The target was a four-helix bundle copper-binding protein from Planctomycetia, possibly a single domain of a longer chain. The binding site spanned two helical stretches, the loop after one of them and the C-terminal tail.

Target sequence: MLGEKSNNACPKCCLECAAVCRLCVEAMTIDAKFANDYCRLCAQVCNWCAEECAAHDHDHCQKSAEACRRCAEACQSVAA

Starting nanobody (VHH) sequence: QVQLQESGGGTVQPGGSLKLSCSAAPESISSINAMGWFRQAPGQEREFVAGIIWALDYPYYADSVKGRFTISRDNAMNAVYLQMNSVKAEDTAVYYCAAKGPGGGLRSSEYYAYWGQGTQVTVSS

Co-folded model of the target and the binder:
Amino acid sequence: MLGEKSNNACPKCCLECAAVCRLCVEAMTIDAKFANDYCRLCAQVCNWCAEECAAHDHDHCQKSAEACRRCAEACQSVAA
Amino acid sequence: QVQLQESGGGTVQPGGSLKLSCSAAPESISSINAMGWFRQAPGQEREFVAGIIWALDYPYYADSVKGRFTISRDNAMNAVYLQMNSVKAEDTAVYYCAAKGPGGGLRSSEYYAYWGQGTQVTVSS
């Protein structure tokens, strides 16, 4: 286990962020009808996950927070 | 403004390979969220070939070129490349480098605001 188990949602939210980021990216690359909606949801989930991971001082939590922020920014930038 | 310059076009035999390059003018390419390649054969509409989501280094392709063409980027050089392998006669076209503008799509030319002058690729049998 990578870090503190109690009061740390970082491992779980990273799984959610990764899944929604993959959905958003695949939808954008085919110009899917609802791609913009997925990207807005992706930005929300990944921004939330970045805040959750940033609240912890462990190195892997900080790296996960950075990855989540990059995904959220990319999704919003492309969808804009 | 982003100014794009293509190079690498020329004549190639069917089954051969060619690499196209596109460089951006000295302006931060990191403000560009996607770049790609379109092509236009005589008498036809400009069609999407390949693109890359810049921040994620994530390539995407038209079905007609999947498995044969590879798009890549060099963030330090502000450049995007199109490696064309196993070329066919139907690949003959003027190839344009493009950078994304406003809008939510990545495949239609209407979503791309900046364009190069084009470089000719001719596949001669």

Numbering ran sequentially along each chain, without an antibody scheme. Every edit was made to the nanobody's best design so far, called the baseline. All structures and binding effects were model predictions, and experiments might show otherwise.

## Variant 1: I53W

Ile53, in CDR2, lay at the fringe of target Val25, Met28, Thr29 and Val78. Tryptophan here brought a predicted loss. The complex could not be modelled reliably, though the indole may have been too bulky for the space.

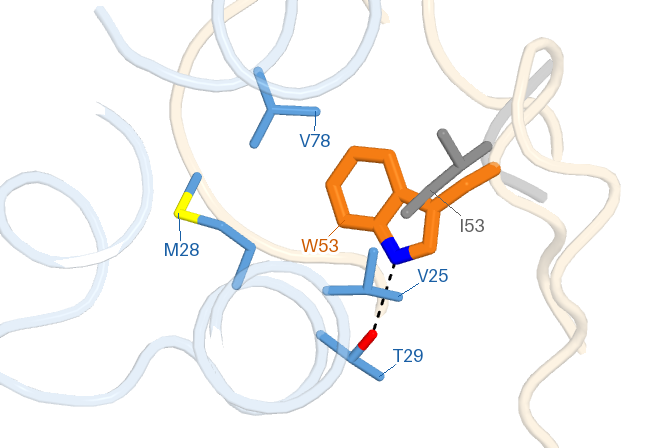
I53W near target Val25, Met28, Thr29 and Val78, with the old side chain gray, the new one orange and target residues blue. Throughout, dashed lines are the polar contacts of just the one model drawn; some don't hold up in repeat predictions, and the text doesn't count them.

## Variant 2: Y60R/G104M

Tyr60 of CDR2 rested on target Thr29, while Gly104 of CDR3 grazed target Asn36, Val78 and Ala79. The predicted loss was large. No dependable pose emerged, and either the missing ring or crowding by methionine could have contributed.

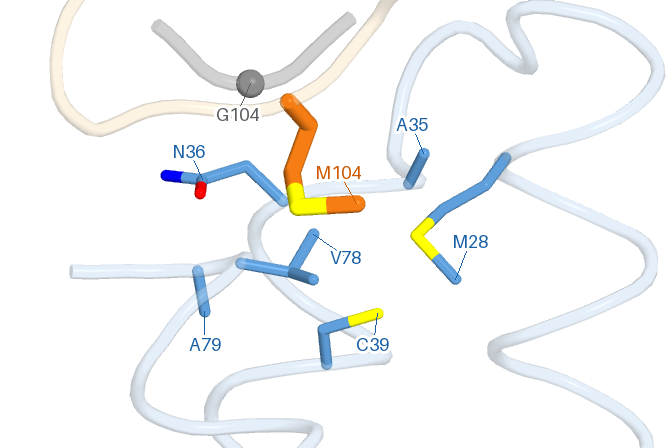
G104M beside target Met28, Ala35, Asn36, Cys39, Val78 and Ala79.

## Variant 3: Y58T/R107E

Tyr58 of CDR2 covered target Val25 and Thr29. Arg107 of CDR3 lay along target residues Thr29 to Asp31, hydrogen-bonding at both ends. Replacing both caused a large predicted loss and left the pose uncertain. Threonine offers less packing surface, and glutamate might have repelled Asp31.

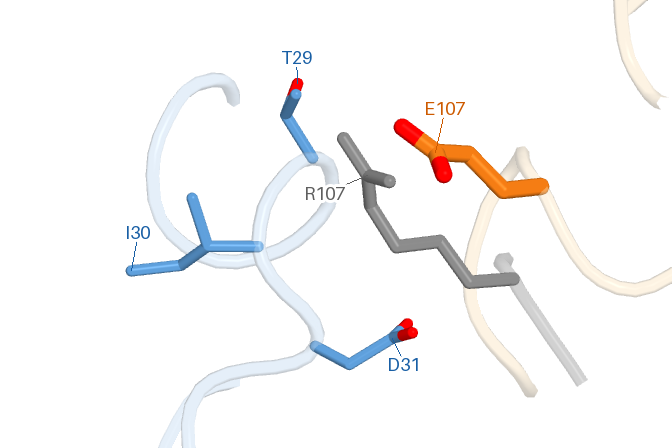
R107E with target Thr29, Ile30 and Asp31.

## Variant 4: L56A/G105Y

Leu56 of CDR2 packed against target Ala74, and Gly105 of CDR3 only brushed target Asp31. A predicted loss followed. Without a trustworthy structure, reduced packing at 56 could not be distinguished from added bulk at 105.

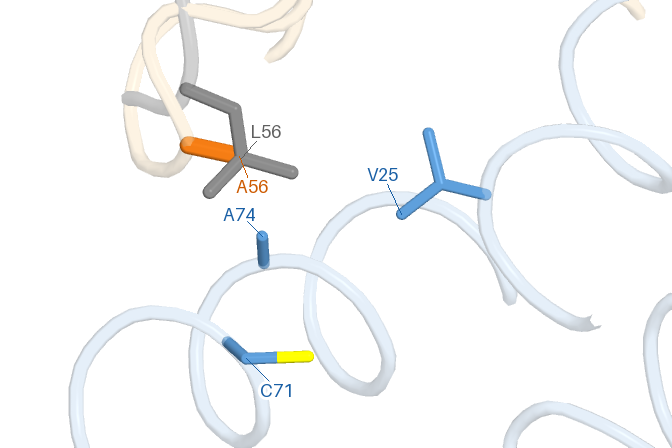
L56A near target Val25, Cys71 and Ala74.

## Variant 5: N33S/R107T

Asn33, in CDR1, hydrogen-bonded to target Ser77 and packed on it and Val78. Arg107 still lay along target residues Thr29 to Asp31. The pair gave a predicted loss, with no reliable pose. Threonine may have lacked arginine's reach, but its effect was not isolated.

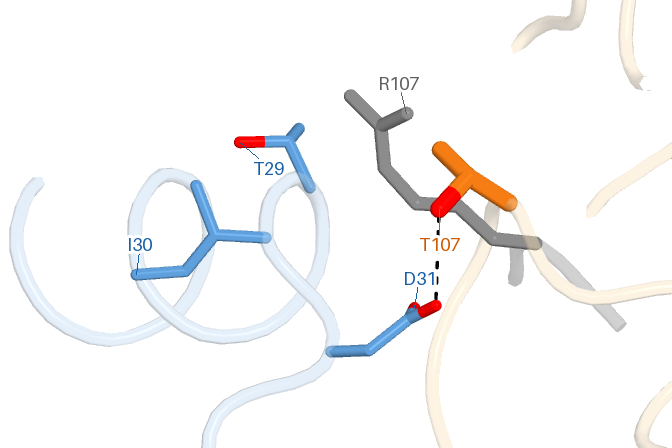
R107T with target Thr29, Ile30 and Asp31.

## Variant 6: L56R/Y58F

These CDR2 edits replaced the leucine on target Ala74 and the tyrosine on target Val25 and Thr29. The result was a large predicted loss and an unresolved pose. A charge on this nonpolar surface was a plausible cause, although the missing hydroxyl could also have mattered.

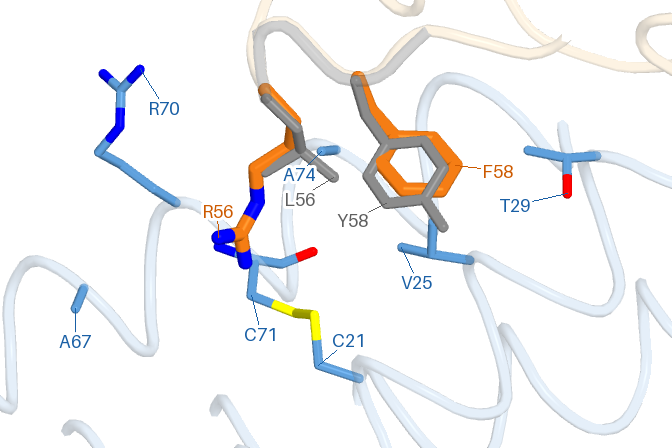
L56R/Y58F laid onto the earlier design's pose, near target Cys21, Val25, Thr29, Ala67, Arg70, Cys71 and Ala74.

## Variant 7: L56F/P102K

Leu56 packed only on target Ala74, and Pro102 of CDR3 scarcely reached target Ala80. The edits produced a predicted gain, and both entered the baseline.

Phe56 spread across target Cys21, Cys24, Val25, Ala74, Cys75 and Val78, apparently filling a hydrophobic patch between the helices. Lys102 packed on target Ser77 and hydrogen-bonded to the Ala79 backbone. Elsewhere, binder Ile53 settled against Met28 and binder Ala55 against Ala74, while binder Asn33 gave up packing and a hydrogen bond with Ser77. Either edit, or both, could have supplied the gain.

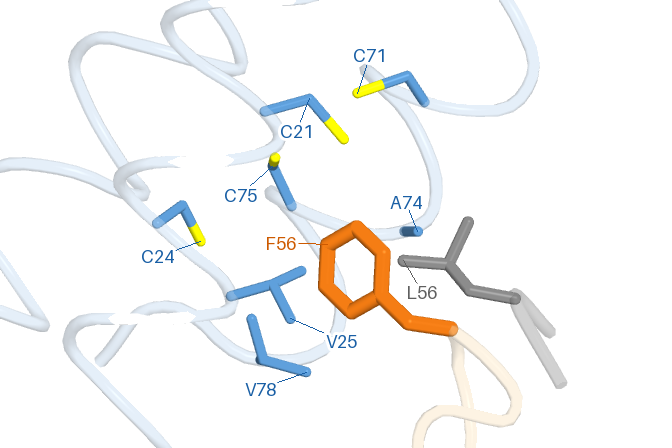
L56F among target Cys21, Cys24, Val25, Ala74, Cys75 and Val78.

## Variant 8: Y111W

Tyr111, in CDR3, had no persistent contact with the target. Predicted binding was essentially unchanged, and the edit was not kept. Tryptophan made no lasting contact either, which probably explained the indifference.

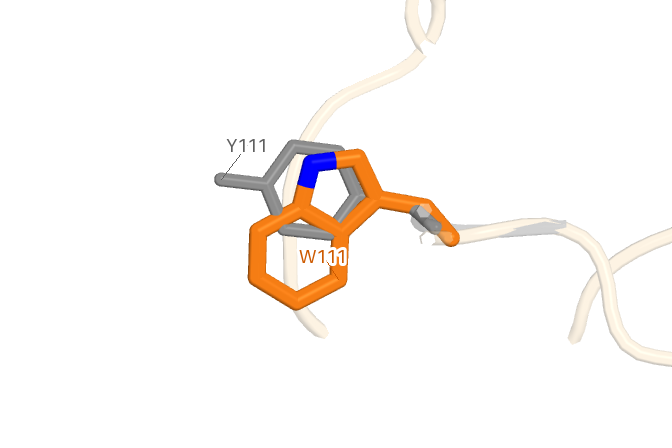
Y111W, with no target residue close enough to be drawn.

## Variant 9: N33A

By now, Asn33 packed only on target Val78. Alanine yielded a predicted gain and was carried forward. It kept that contact, while binder Lys102 gained packing on target Val78 and Ala80, and binder Gly103 formed a backbone-to-backbone hydrogen bond with Val78. Removing an amide that no longer bonded to the target may have let CDR3 sit closer.

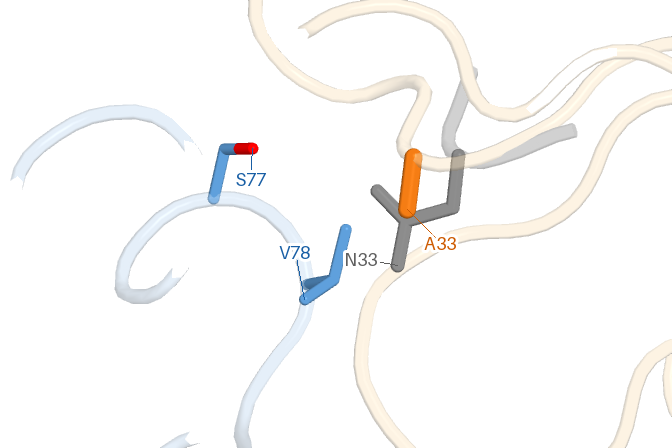
N33A beside target Ser77 and Val78.

## Variant 10: Y111W

In the updated baseline, Tyr111 just brushed target Asp31. Tryptophan again made little predicted difference and was set aside. It held no stable contact, suggesting that this position remained peripheral.

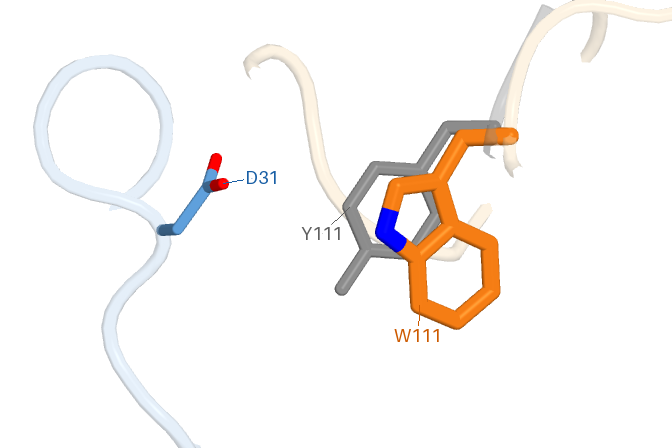
Y111W near target Asp31.

## Variant 11: L106A

Leu106 of CDR3 packed on target Met28 and hydrogen-bonded through its backbone to target Asp31. Shortening it led to a predicted gain, and the variant became the baseline.

Ala106 kept both interactions and added a backbone-to-backbone hydrogen bond with Met28. Binder Ile53 now packed on target Val25 and Thr29, and the backbone of binder Ser108 bonded to Asp31, although binder Arg107 stopped packing there. Leucine had probably held the loop slightly away from the target.

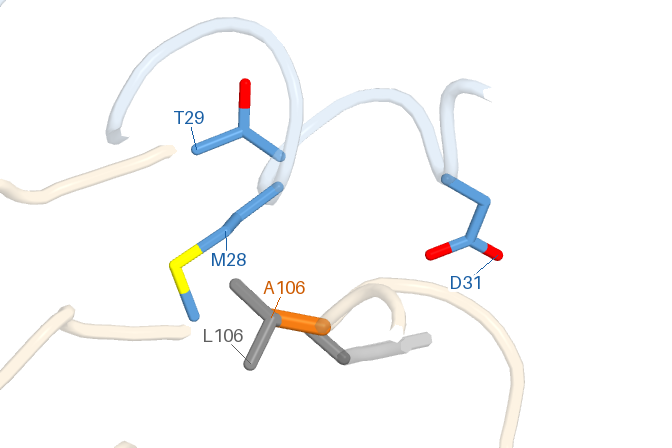
L106A with target Met28, Thr29 and Asp31.

## Variant 12: A33I/G104T

Ala33 touched target Val78, and Gly104 skimmed target Met28, Ala35 and Asn36. Enlarging both resulted in a predicted loss. Ile33 stayed on Val78, Thr104 packed on all these target residues, and binder Tyr58 bonded to target Glu26. However, binder Phe56 left Val78, and binder Lys102 lost its hold on target Gln76 and Ser77. The extra bulk seemingly displaced more useful contacts.

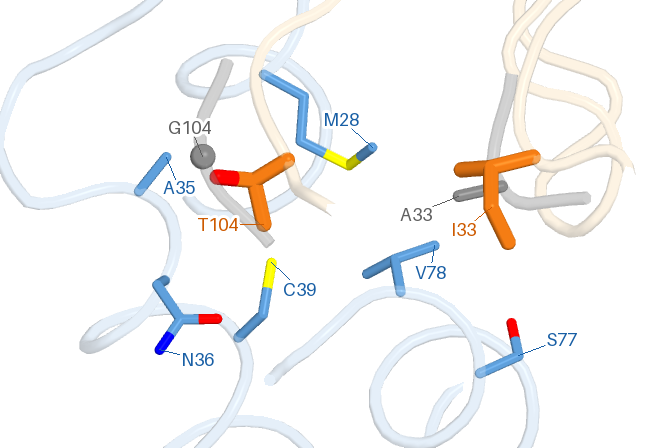
G104T/A33I near target Met28, Ala35, Asn36, Ser77 and Val78.

## Variant 13: Y111W

Tyr111 now packed against target Asp31. With tryptophan, the prediction stayed about level, so tyrosine remained. Trp111 hydrogen-bonded to Asp31 instead, apparently an even exchange.

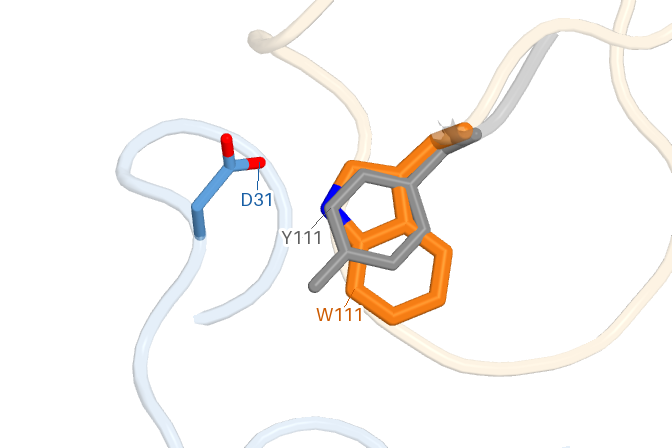
Y111W beside target Asp31.

## Variant 14: K102F

Lys102 hydrogen-bonded to the backbone of target Gln76 and lay along target residues Ser77 to Ala80. This single edit incurred a large predicted loss. Phe102 retained packing only on Ser77 and Val78. A rigid ring with no hydrogen-bond donor probably could not replace a flexible amine at the end of a helix, where backbone carbonyls tend to be exposed.

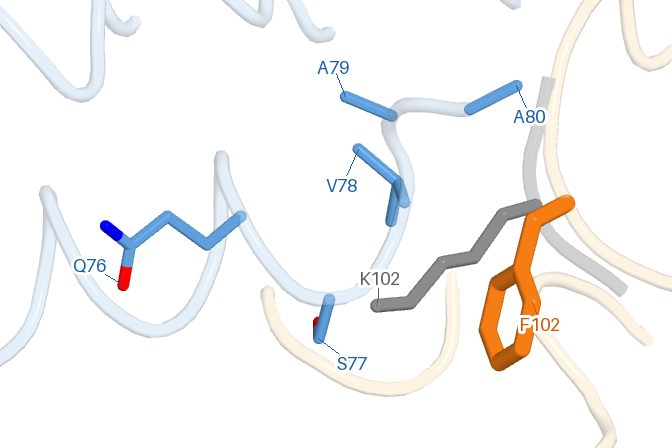
K102F along target Gln76, Ser77, Val78, Ala79 and Ala80.

## Variant 15: I53R

Ile53 was now seated on target Val25, Met28 and Thr29. Arginine produced a large predicted loss, and the binder could not be placed with confidence. Like tryptophan, it may have been too big, with the added cost of burying a charge.

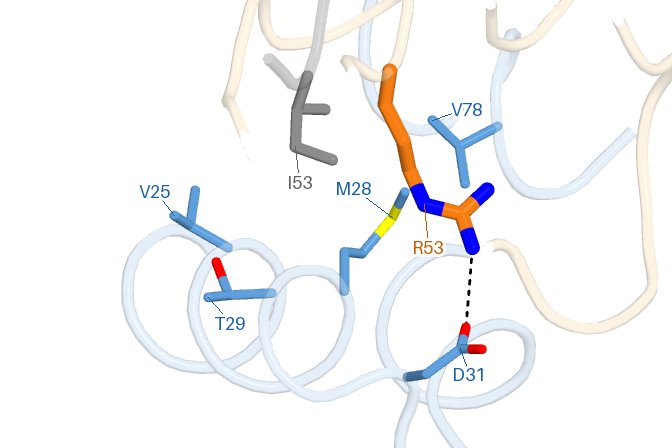
I53R near target Val25, Met28, Thr29, Asp31 and Val78.

## Variant 16: G104D/S108Y

Gly104 lay loosely by target Met28, Ala35 and Asn36, while Ser108 bonded through its backbone to target Asp31. Together, the edits caused a large predicted loss. Tyr108 kept the bond and added packing on Asp31, but Asp104 hardly reached Met28, and binder Ala106 no longer packed there. These modest shifts did not explain so large an effect, though a carboxylate without a partner may have been costly.

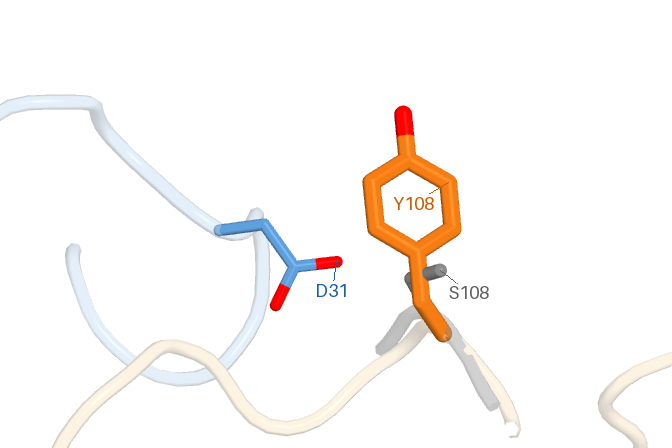
S108Y beside target Asp31.

## Variant 17: F56L/K102A

Phe56 covered target Cys24, Val25, Ala74, Cys75 and Val78, and Lys102 spanned target Gln76 to Ala80. Shrinking both gave a large predicted loss. Leu56 retained only Val25 and Ala74, Ala102 only Val78, and binder Ile53 slipped off Val25. Both smaller side chains probably left useful surface uncovered, but their shares could not be separated.

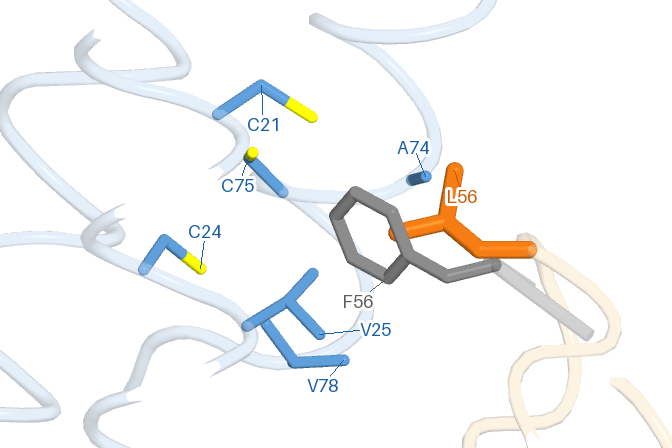
F56L among target Cys21, Cys24, Val25, Ala74, Cys75 and Val78.

## Variant 18: K102P/A106L

These edits restored the starting residues where Lys102 followed the target's C-terminal end and Ala106 bonded to target Met28 and Asp31. The outcome was a predicted loss. Pro102 packed only on target Val78, and Leu106 lacked the backbone bond to Met28. Binder Ile53 and Ser108 also surrendered the contacts gained with L106A, consistent with leucine acting as a spacer.

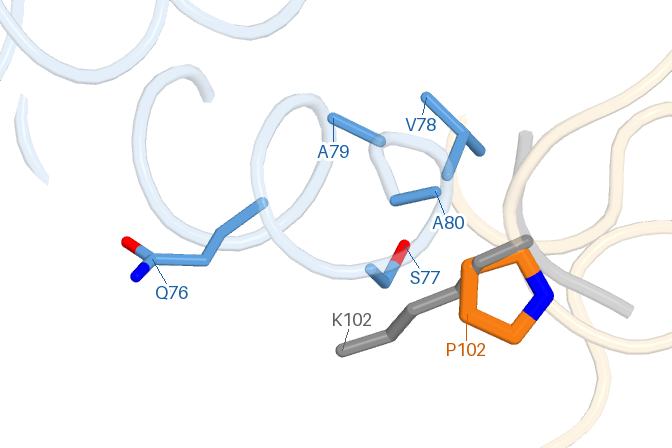
K102P along target Gln76, Ser77, Val78, Ala79 and Ala80.

## Variant 19: G103R

Gly103 formed a backbone-to-backbone hydrogen bond with target Val78. Arginine here led to a predicted loss. It preserved the bond and added packing on target Ala80, so the contacts offered no explanation. The loop may have needed glycine's conformational freedom.

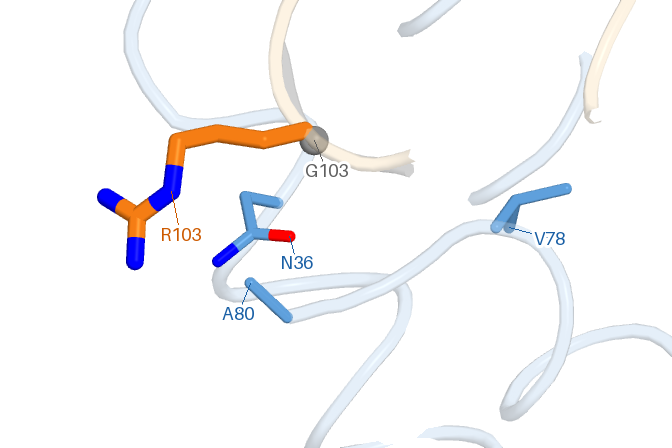
G103R near target Asn36, Val78 and Ala80.

The best design overall was variant 11, carrying N33A/L56F/P102K/L106A. It showed a large predicted gain over the start and a confidently modelled interface.

Final nanobody sequence: QVQLQESGGGTVQPGGSLKLSCSAAPESISSIAAMGWFRQAPGQEREFVAGIIWAFDYPYYADSVKGRFTISRDNAMNAVYLQMNSVKAEDTAVYYCAAKGKGGGARSSEYYAYWGQGTQVTVSS

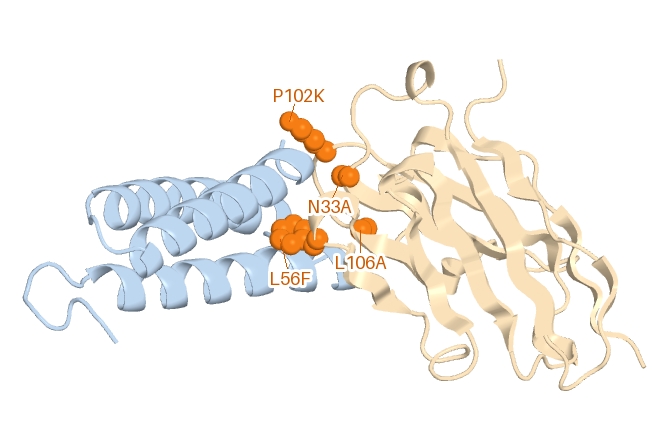
The whole final complex, with the target pale blue, the binder pale orange and side chains differing from the start as orange spheres.

The predictions favored a binder that covered the target's hydrophobic surface with CDR2 and brought the CDR3 backbone close. Binder Phe56 occupied the patch around target Cys24, Val25, Ala74, Cys75 and Val78, although its contribution was never tested alone. Position 53 suited a medium-sized aliphatic residue against target Val25, Met28 and Thr29, with binder Tyr58 and Tyr60 packing alongside. Position 102 favored lysine, long and flexible enough to follow the target's tail and bond to its backbone. Alanine was preferred at 33 and 106, as was glycine at 103, apparently leaving room for backbone hydrogen bonds to target Val78 and Met28. Binder Arg107 and Ser108 secured the region around target Asp31, while position 111 accepted tyrosine or tryptophan.

The clearest edits to avoid, each tested singly, were tryptophan or arginine at 53, phenylalanine at 102 and arginine at 103. Replacing binder Tyr58, Tyr60, Gly104, Gly105 or Arg107, or putting alanine or arginine at 56, also accompanied predicted losses, but the evidence came only from paired edits.